User: The target is a DUF192 domain-containing protein from Chloroflexota, with this sequence: MNSYVHTLPPLHLLIILPSVMERKQIIHVESSETLIPQARWCDGFASRLRGFTFRRQLRPDDGLVLVEKSDSKMSTSIHMFFVFFDLGVIWVNDAGEVVGTALAKPWRPSYAPPEPARYVIEGHPSILEKVKAGDHIRFAAPVAAG

The starting design is a 64-residue minibinder: YVEMVKILEKALMKVQAKGRKEMKKQGRLTRKTFEKFGDLLIEYHQYIQLAAIEEKAEEGEPPN

The predicted pose of the binder on its target:
């Protein structure tokens, strides 16, 4: 079968033991609560490209962080193409401050932060209940008891 | 590069609309639609990165 299959991971990911993915605990500083205990840390092109596309379902503790090199509105705009569920979206700048949030609807073309951000947290919509613009986010080693 | 991002966004919307119809009818995407989506999404992300670099250059932000 010579057809290209887009969902195949890049060959370098297949050579490197792909069962190990960097994860971080996402902490809401003001309440000291863990928003996401083991968020995927998506700092590479392939991981940021994949996101939550084609995922069958979203569990309450599922999440990821899209990581950019510096604050930007353009690069931290997100898309929901072929994402089948609502996502709670939190934009965080380099200083750790929440600059905006959104409830992203499935199948929508894009959502942009109101101000430049470096990190985009995507998770269950319920994380939005605890966070507002002006709050702070901290990243830490993942919580194993999740 | 922003112009290319807009063009690719529209193309992705069209491919997604076709894919949604396929999922309703057949429960899955055809290989053709899946591969087209992947190709477009890669280009879309590449042009977003180029546009982001252009955005910072226009703002006069000094390089580190």
């Amino acid at each position: 079968m010579n057809s290209y299959v887009h969902t195949l991971p890049p060959l370098h990911l297949l050579i490197i033991l792909p069962s190990v993915m960097e994860r971080k605990q996402i902490i809401h500083v003001e309440s000291s609560e863990t928003l996401i205990p083991q968020a995927r840390w998506c700092d590479g092109f392939a991981s940021r490209l994949r996101g939550f596309t084609f995922r069958r379902q979203l569990r309450p503790d599922d999440g990821l962080v899209l990581v950019e090199k510096s604050d930007s509105k353009m690069s931290t705009s997100i898309h929901m193409f072929f994402v089948f569920f609502d996502l709670g979206v939190i934009w965080v700048n380099d200083a750790g401050e929440v600059v905006g949030t959104a409830l992203a609807k499935p199948w929508r073309p894009s959502y942009a932060p109101p101000e430049p951000a470096r990190y985009v947290i995507e998770g269950h919509p319920s994380i939005l209940e605890k966070v507002k613009a002006g709050d702070h986010i901290r990243f830490a080693a993942p919580v194993a008891a999740g | 590069y922003v112009e290319m991002v807009k063009i690719l966004e529209k193309a992705l919307m069209k491919v997604q609309a076709k894919g949604r119809k396929e999922m309703k009818k057949q429960g899955r995407l055809t290989r053709k639609t899946f591969e087209k989506f992947g190709d477009l999404l890669i280009e879309y992300h590449q042009y977003i990165q180029l546009a982001a670099i252009e955005e910072k250059a226009e703002e006069g932000e000094p390089p580190n």

Where do they meet?

Model: Every structure and binding outcome here is a prediction from modelling, with nothing measured. The binder's two helices cover a largely hydrophobic site. On helix 1, binder L12, M13 and Q16 gather around target F81, and Q16 hydrogen-bonds to the backbone of target F82 and W107. On helix 2, binder F37 lies against target F54, F81 and F82. That helix continues past target F45, L49 and M74 to a polar loop containing target S70, D71 and S72.

User: What does R31->S do to the starting binder?

Model: It is computed to be neutral, so the start remains the incumbent, the best design so far. Neither side chain makes a lasting contact with the target from this helix 2 position, which probably explains the tolerance.

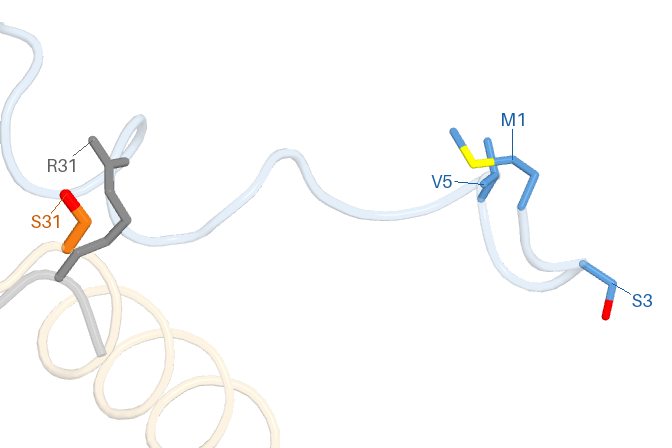
Binder R31->S is shown with the old side chain in gray, the new one in orange, and target M1, S3 and V5 in blue. These views use one predicted model apiece and draw its polar contacts as dashes; the text follows the consensus of the predictions, so the two can differ.

User: What about N64->Q, at the binder's C-terminus?

Model: Predicted binding is essentially unchanged, and N64 stays. The substitution lengthens an amide side chain by one carbon, and neither version settles against the target in this comparison.

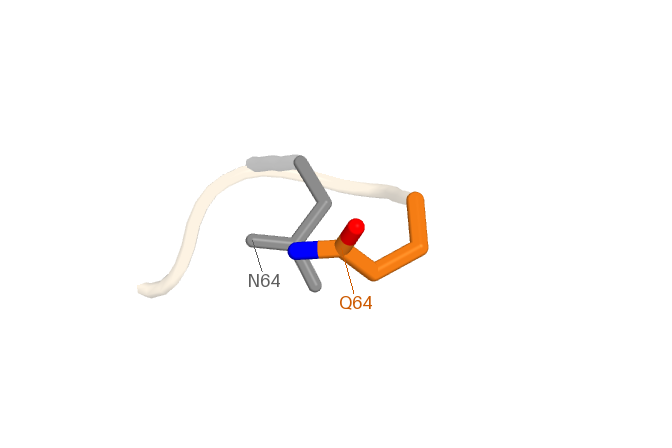
Binder N64->Q is shown with no target residue near enough to draw.

User: How does F37->W fare on helix 2?

Model: This step is computed to be unfavorable. Binder F37 nestles among three target rings, F54, F81 and F82, whereas the tryptophan variant cannot be placed reliably. The larger indole may not fit that aromatic cluster, though this is an inference. The incumbent keeps F37.

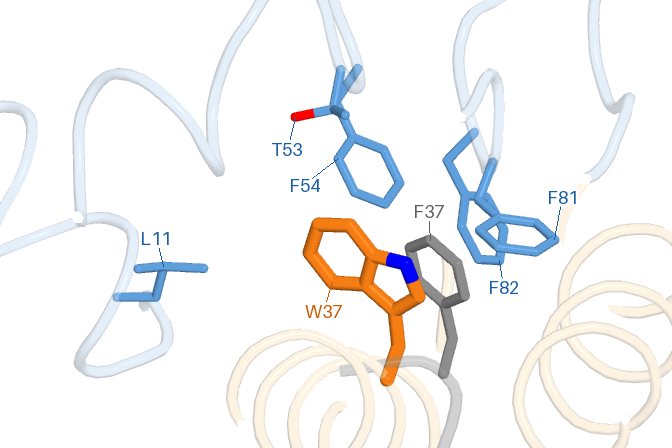
Binder F37->W is shown among target L11, T53, F54, F81 and F82.

User: And reversing a charge on that helix with D39->K?

Model: The reversal is computed to make little difference and is not kept. Binder D39 has no persistent partner on the target, and lysine only grazes target H12, so the position seems too peripheral for its charge to matter.

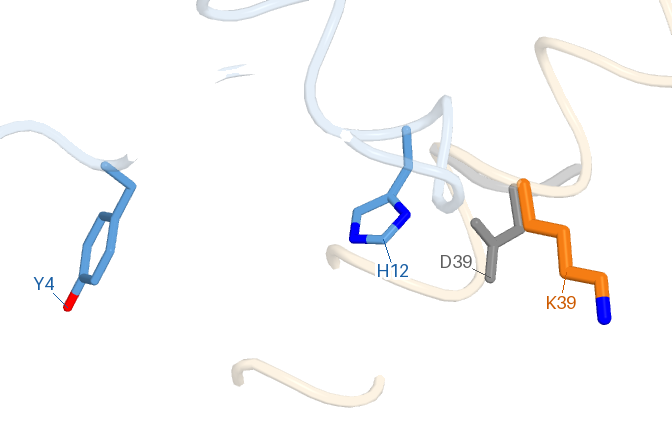
Binder D39->K appears beside target Y4 and H12.

User: What happens with M13->L on helix 1?

Model: It comes out neutral in the predictions, leaving M13 in place. Both residues rest against target F81 and P109. Leucine is hydrophobic and similar in size, so it apparently covers the same surface about as well.

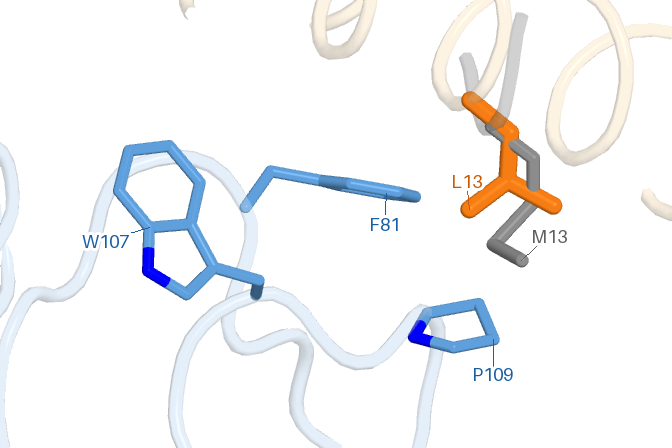
Binder M13->L is shown with target F81, W107 and P109.

User: What about E59->R, toward the end of helix 2?

Model: This substitution is computed to be favorable, and the R59 variant becomes the incumbent. Neither residue holds a stable target contact in this comparison, so the contacts do not explain the gain. One possibility is electrostatics: this end of the binder lies toward the loop carrying target E68 and D71, where a positive charge could be more welcome than a negative one.

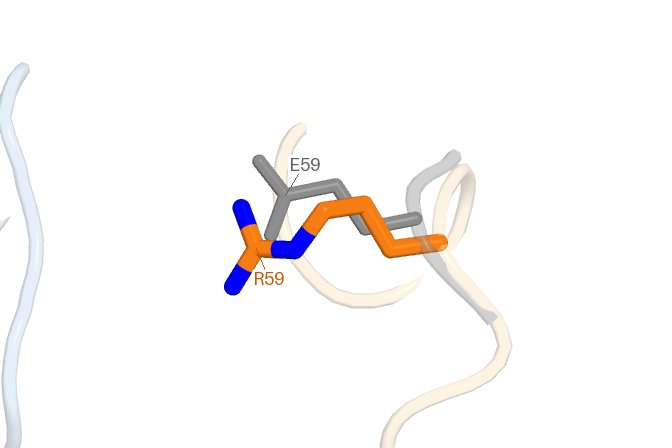
Binder E59->R is shown with no target residue within drawing range.

User: With R59 carried forward, what does L12->F do?

Model: It is computed to be strongly unfavorable, so L12 stays. The leucine on helix 1 sits against target F81, and with phenylalanine there is no dependable model of the complex. Two aromatic rings can pair well, but only with the right space and angle, which may be lacking here.

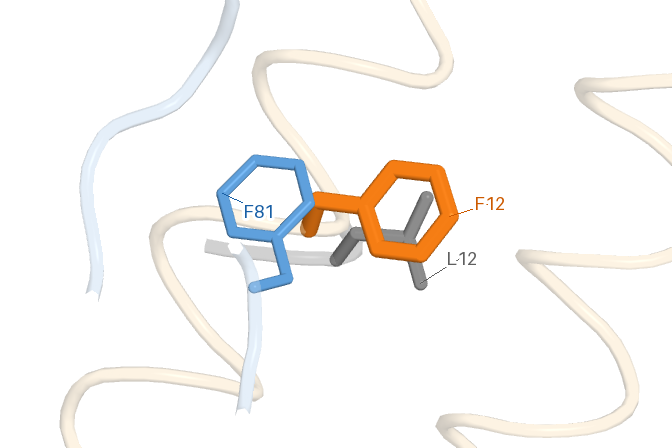
Binder L12->F appears next to target F81.

User: And E43->L, in the middle of helix 2?

Model: The computed effect is negligible, and the incumbent stands. Neither glutamate nor leucine engages the target consistently, so the added hydrophobic surface presumably has nothing to bury itself against.

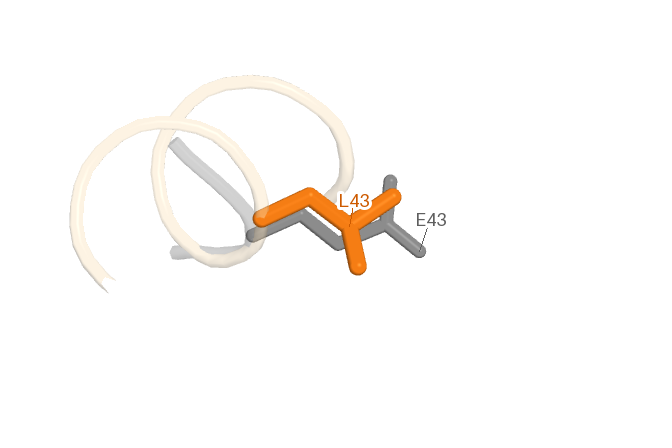
Binder E43->L is shown without target residues, none being close enough.

User: What if the terminal residue becomes aromatic, with N64->W?

Model: That is computed to be neutral and is not adopted. In the incumbent, binder N64 now brushes target K69 and S70, and tryptophan does no more. These polar residues seem to offer a large ring little to settle against.

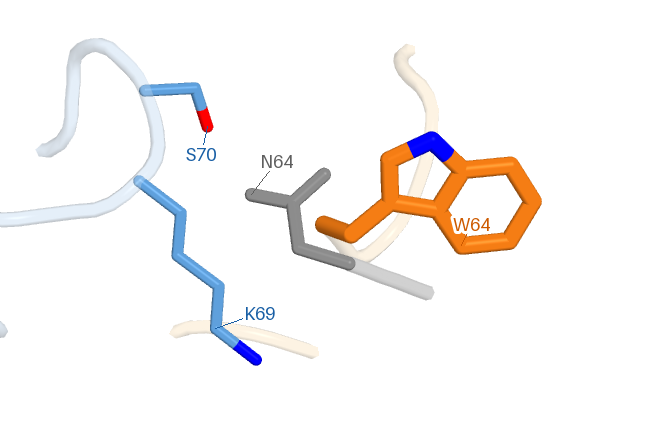
Binder N64->W is shown near target K69 and S70.

User: How does K56->N compare, on helix 2?

Model: It is computed to be unfavorable. Binder K56 hydrogen-bonds to target S70, while asparagine only skims target S70 and D71. A contact between binder I42 and target L11 also disappears. Asparagine can form hydrogen bonds, but it probably lacks the reach for this one. K56 is retained.

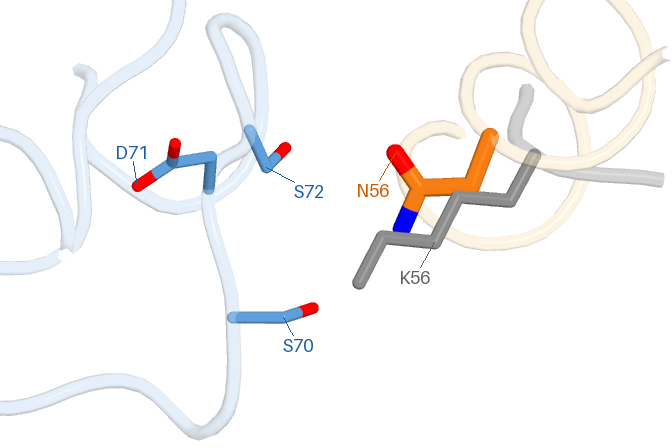
Binder K56->N is shown with target S70, D71 and S72.

User: Back on helix 1, what about L12->R?

Model: The prediction is strongly unfavorable, and the incumbent keeps its leucine. Where L12 makes a nonpolar contact with target F81, the arginine variant has no trustworthy bound arrangement. Burying a charge there could be costly. Taken with the phenylalanine result, this suggests a position suited to a modestly sized aliphatic side chain.

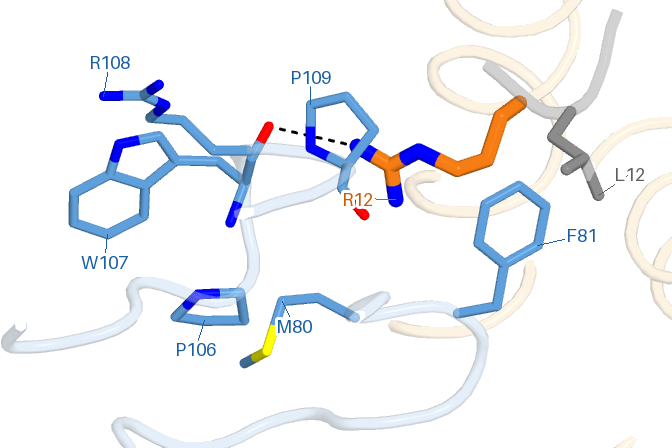
Binder L12->R is shown among target M80, F81, P106, W107, R108 and P109.

User: What does L29->I do in the loop between the helices?

Model: No appreciable change is computed, so L29 remains. Both isomers lean on target F54 and F82. Binder M23 loses its contact with target F82, and binder I42 its contact with target L11, without an evident cost.

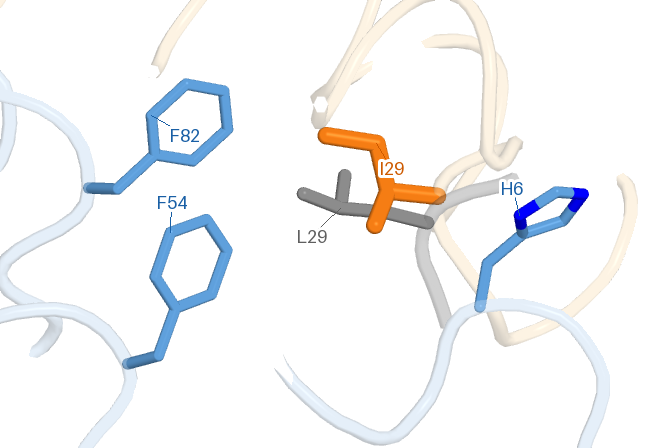
Binder L29->I appears with target H6, F54 and F82.

User: And F34->L, early in helix 2?

Model: This step is computed to be neutral, and F34 stays. Leucine preserves the contacts with target H12 and F54, so an aromatic ring seems unnecessary here. Binder I42 again parts from target L11, which suggests that losing this contact was not the main problem with K56->N.

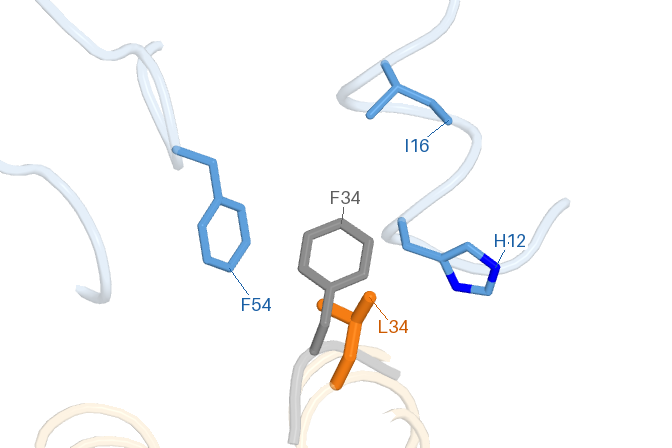
Binder F34->L is shown beside target H12, I16 and F54.

User: How does Q16->I turn out on helix 1?

Model: It is computed to be highly unfavorable. Binder Q16 fits against target F81, F82 and W107 while hydrogen-bonding to the backbone of the latter two. The isoleucine variant yields no reliable placement. Its side chain cannot make those bonds, which is a likely cause: even an aromatic patch has backbone groups that need polar partners. Q16 is kept.

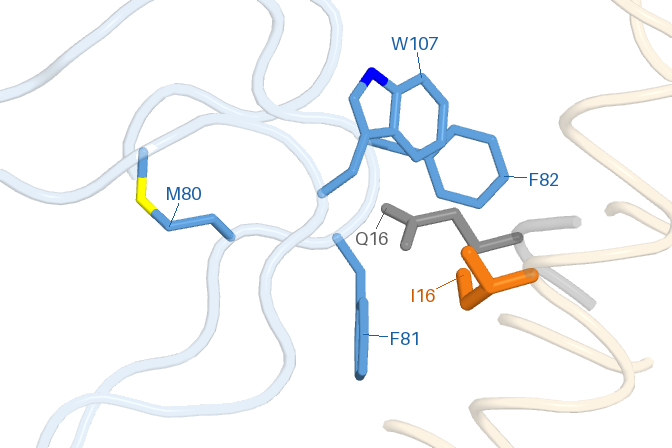
Binder Q16->I is shown with target M80, F81, F82 and W107.

User: What about Y44->R on helix 2?

Model: This one is computed to be strongly favorable, and R44 joins R59 in the new incumbent. Binder Y44, which lies against target F81 in the starting model, has only glancing contacts with target H79, F81, P109 and S110 going into this step. Arginine is likewise in light contact, with target I78, H79, P109 and S110. Meanwhile, binder E9 loses its contact with target P109 and its hydrogen bond to target S110, and binder H45 comes away from target L49.

These changes do not account for so large a gain. Arginine's flexible, charged side chain may suit the polar groups of the nearby target loops, but that is conjecture.

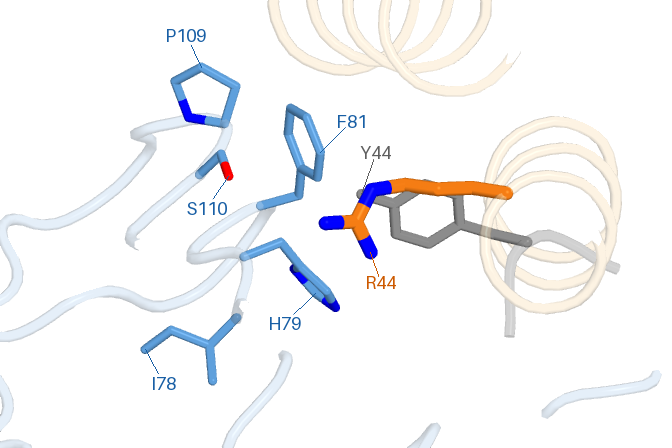
Binder Y44->R is shown among target I78, H79, F81, P109 and S110.

User: On that incumbent, what does K56->D do?

Model: Aspartate is computed to be unfavorable, so lysine stays. The hydrogen bond to target S70 gives way to faint contact with target S70 and D71. Binder E55 also stops resting against target S72, although binder E9 gains a contact with target F81. Repulsion from target D71 could contribute, but insufficient reach would explain both this result and the one for uncharged asparagine.

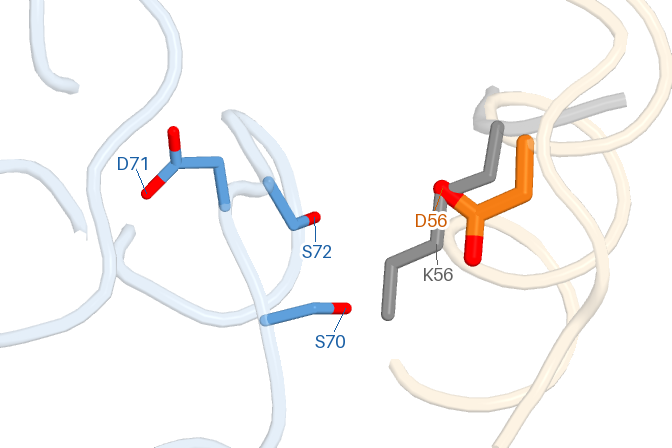
Binder K56->D appears alongside target S70, D71 and S72.

User: And R44->L?

Model: By a wide margin, it is computed to be unfavorable, and R44 is retained. Arginine's light contacts with target I78, H79, P109 and S110 become equally light ones with target H79 and F81. Binder H45 regains target L49, which does not compensate. The contacts again leave the size of the effect unexplained, but since both tyrosine and leucine trail arginine, its charge or reach may be what matters.

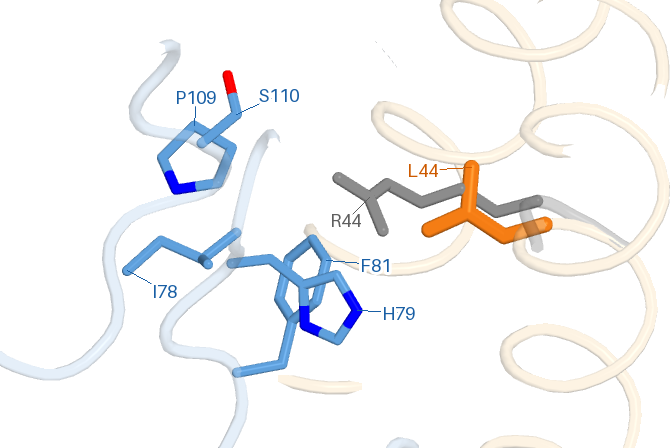
Binder R44->L is shown with target I78, H79, F81, P109 and S110.

User: Which design is best overall?

Model: The design carrying Y44->R and E59->R, which is computed to be far more favorable than the start. Its sequence is: YVEMVKILEKALMKVQAKGRKEMKKQGRLTRKTFEKFGDLLIERHQYIQLAAIEEKAERGEPPN

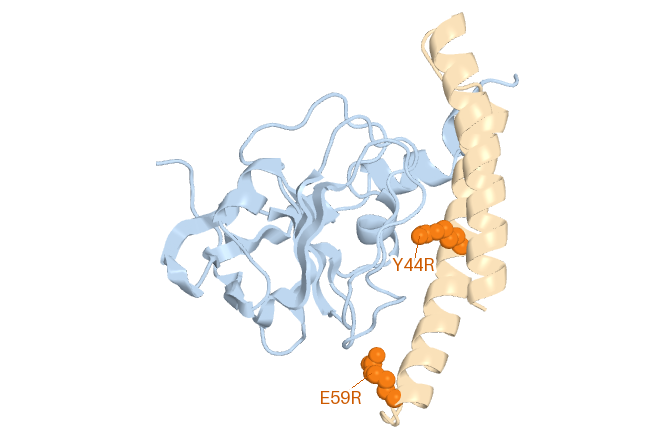
The whole final complex is shown with the target in pale blue, the binder in pale orange, and binder R44 and R59 as orange spheres.

User: What does this target want from a binder?

Model: The predictions favor a closely fitted hydrophobic core with a polar anchor. In the confidently modelled final interface, binder L12, M13, M23, L29, F34 and F37 cover the patch formed by target F54, F81, F82 and F84, while binder Q16 bonds to the target backbone. Leucine at 12, glutamine at 16 and phenylalanine at 37 are preferred to the replacements tried, whereas 13, 29 and 34 each accept another hydrophobic residue. Binder L41, I42, H45, I48 and A51 extend the interface over target F45, L49 and M74, though no step tests them.

Along helix 2, the predictions favor long, positively charged side chains at 44, 56 and 59. Binder K56 reaches target S70. In the final model, binder R59 hydrogen-bonds to the backbone of target D71 and lies against target P116, although those contacts are not steady in the step that introduces it.

The changes to avoid, on these predictions, are extra bulk at binder positions 12 and 37, loss of the amide at 16, short side chains at 56, and tyrosine or leucine at 44. The substitutions tried at 31, 39, 43 and 64 leave expected binding about the same.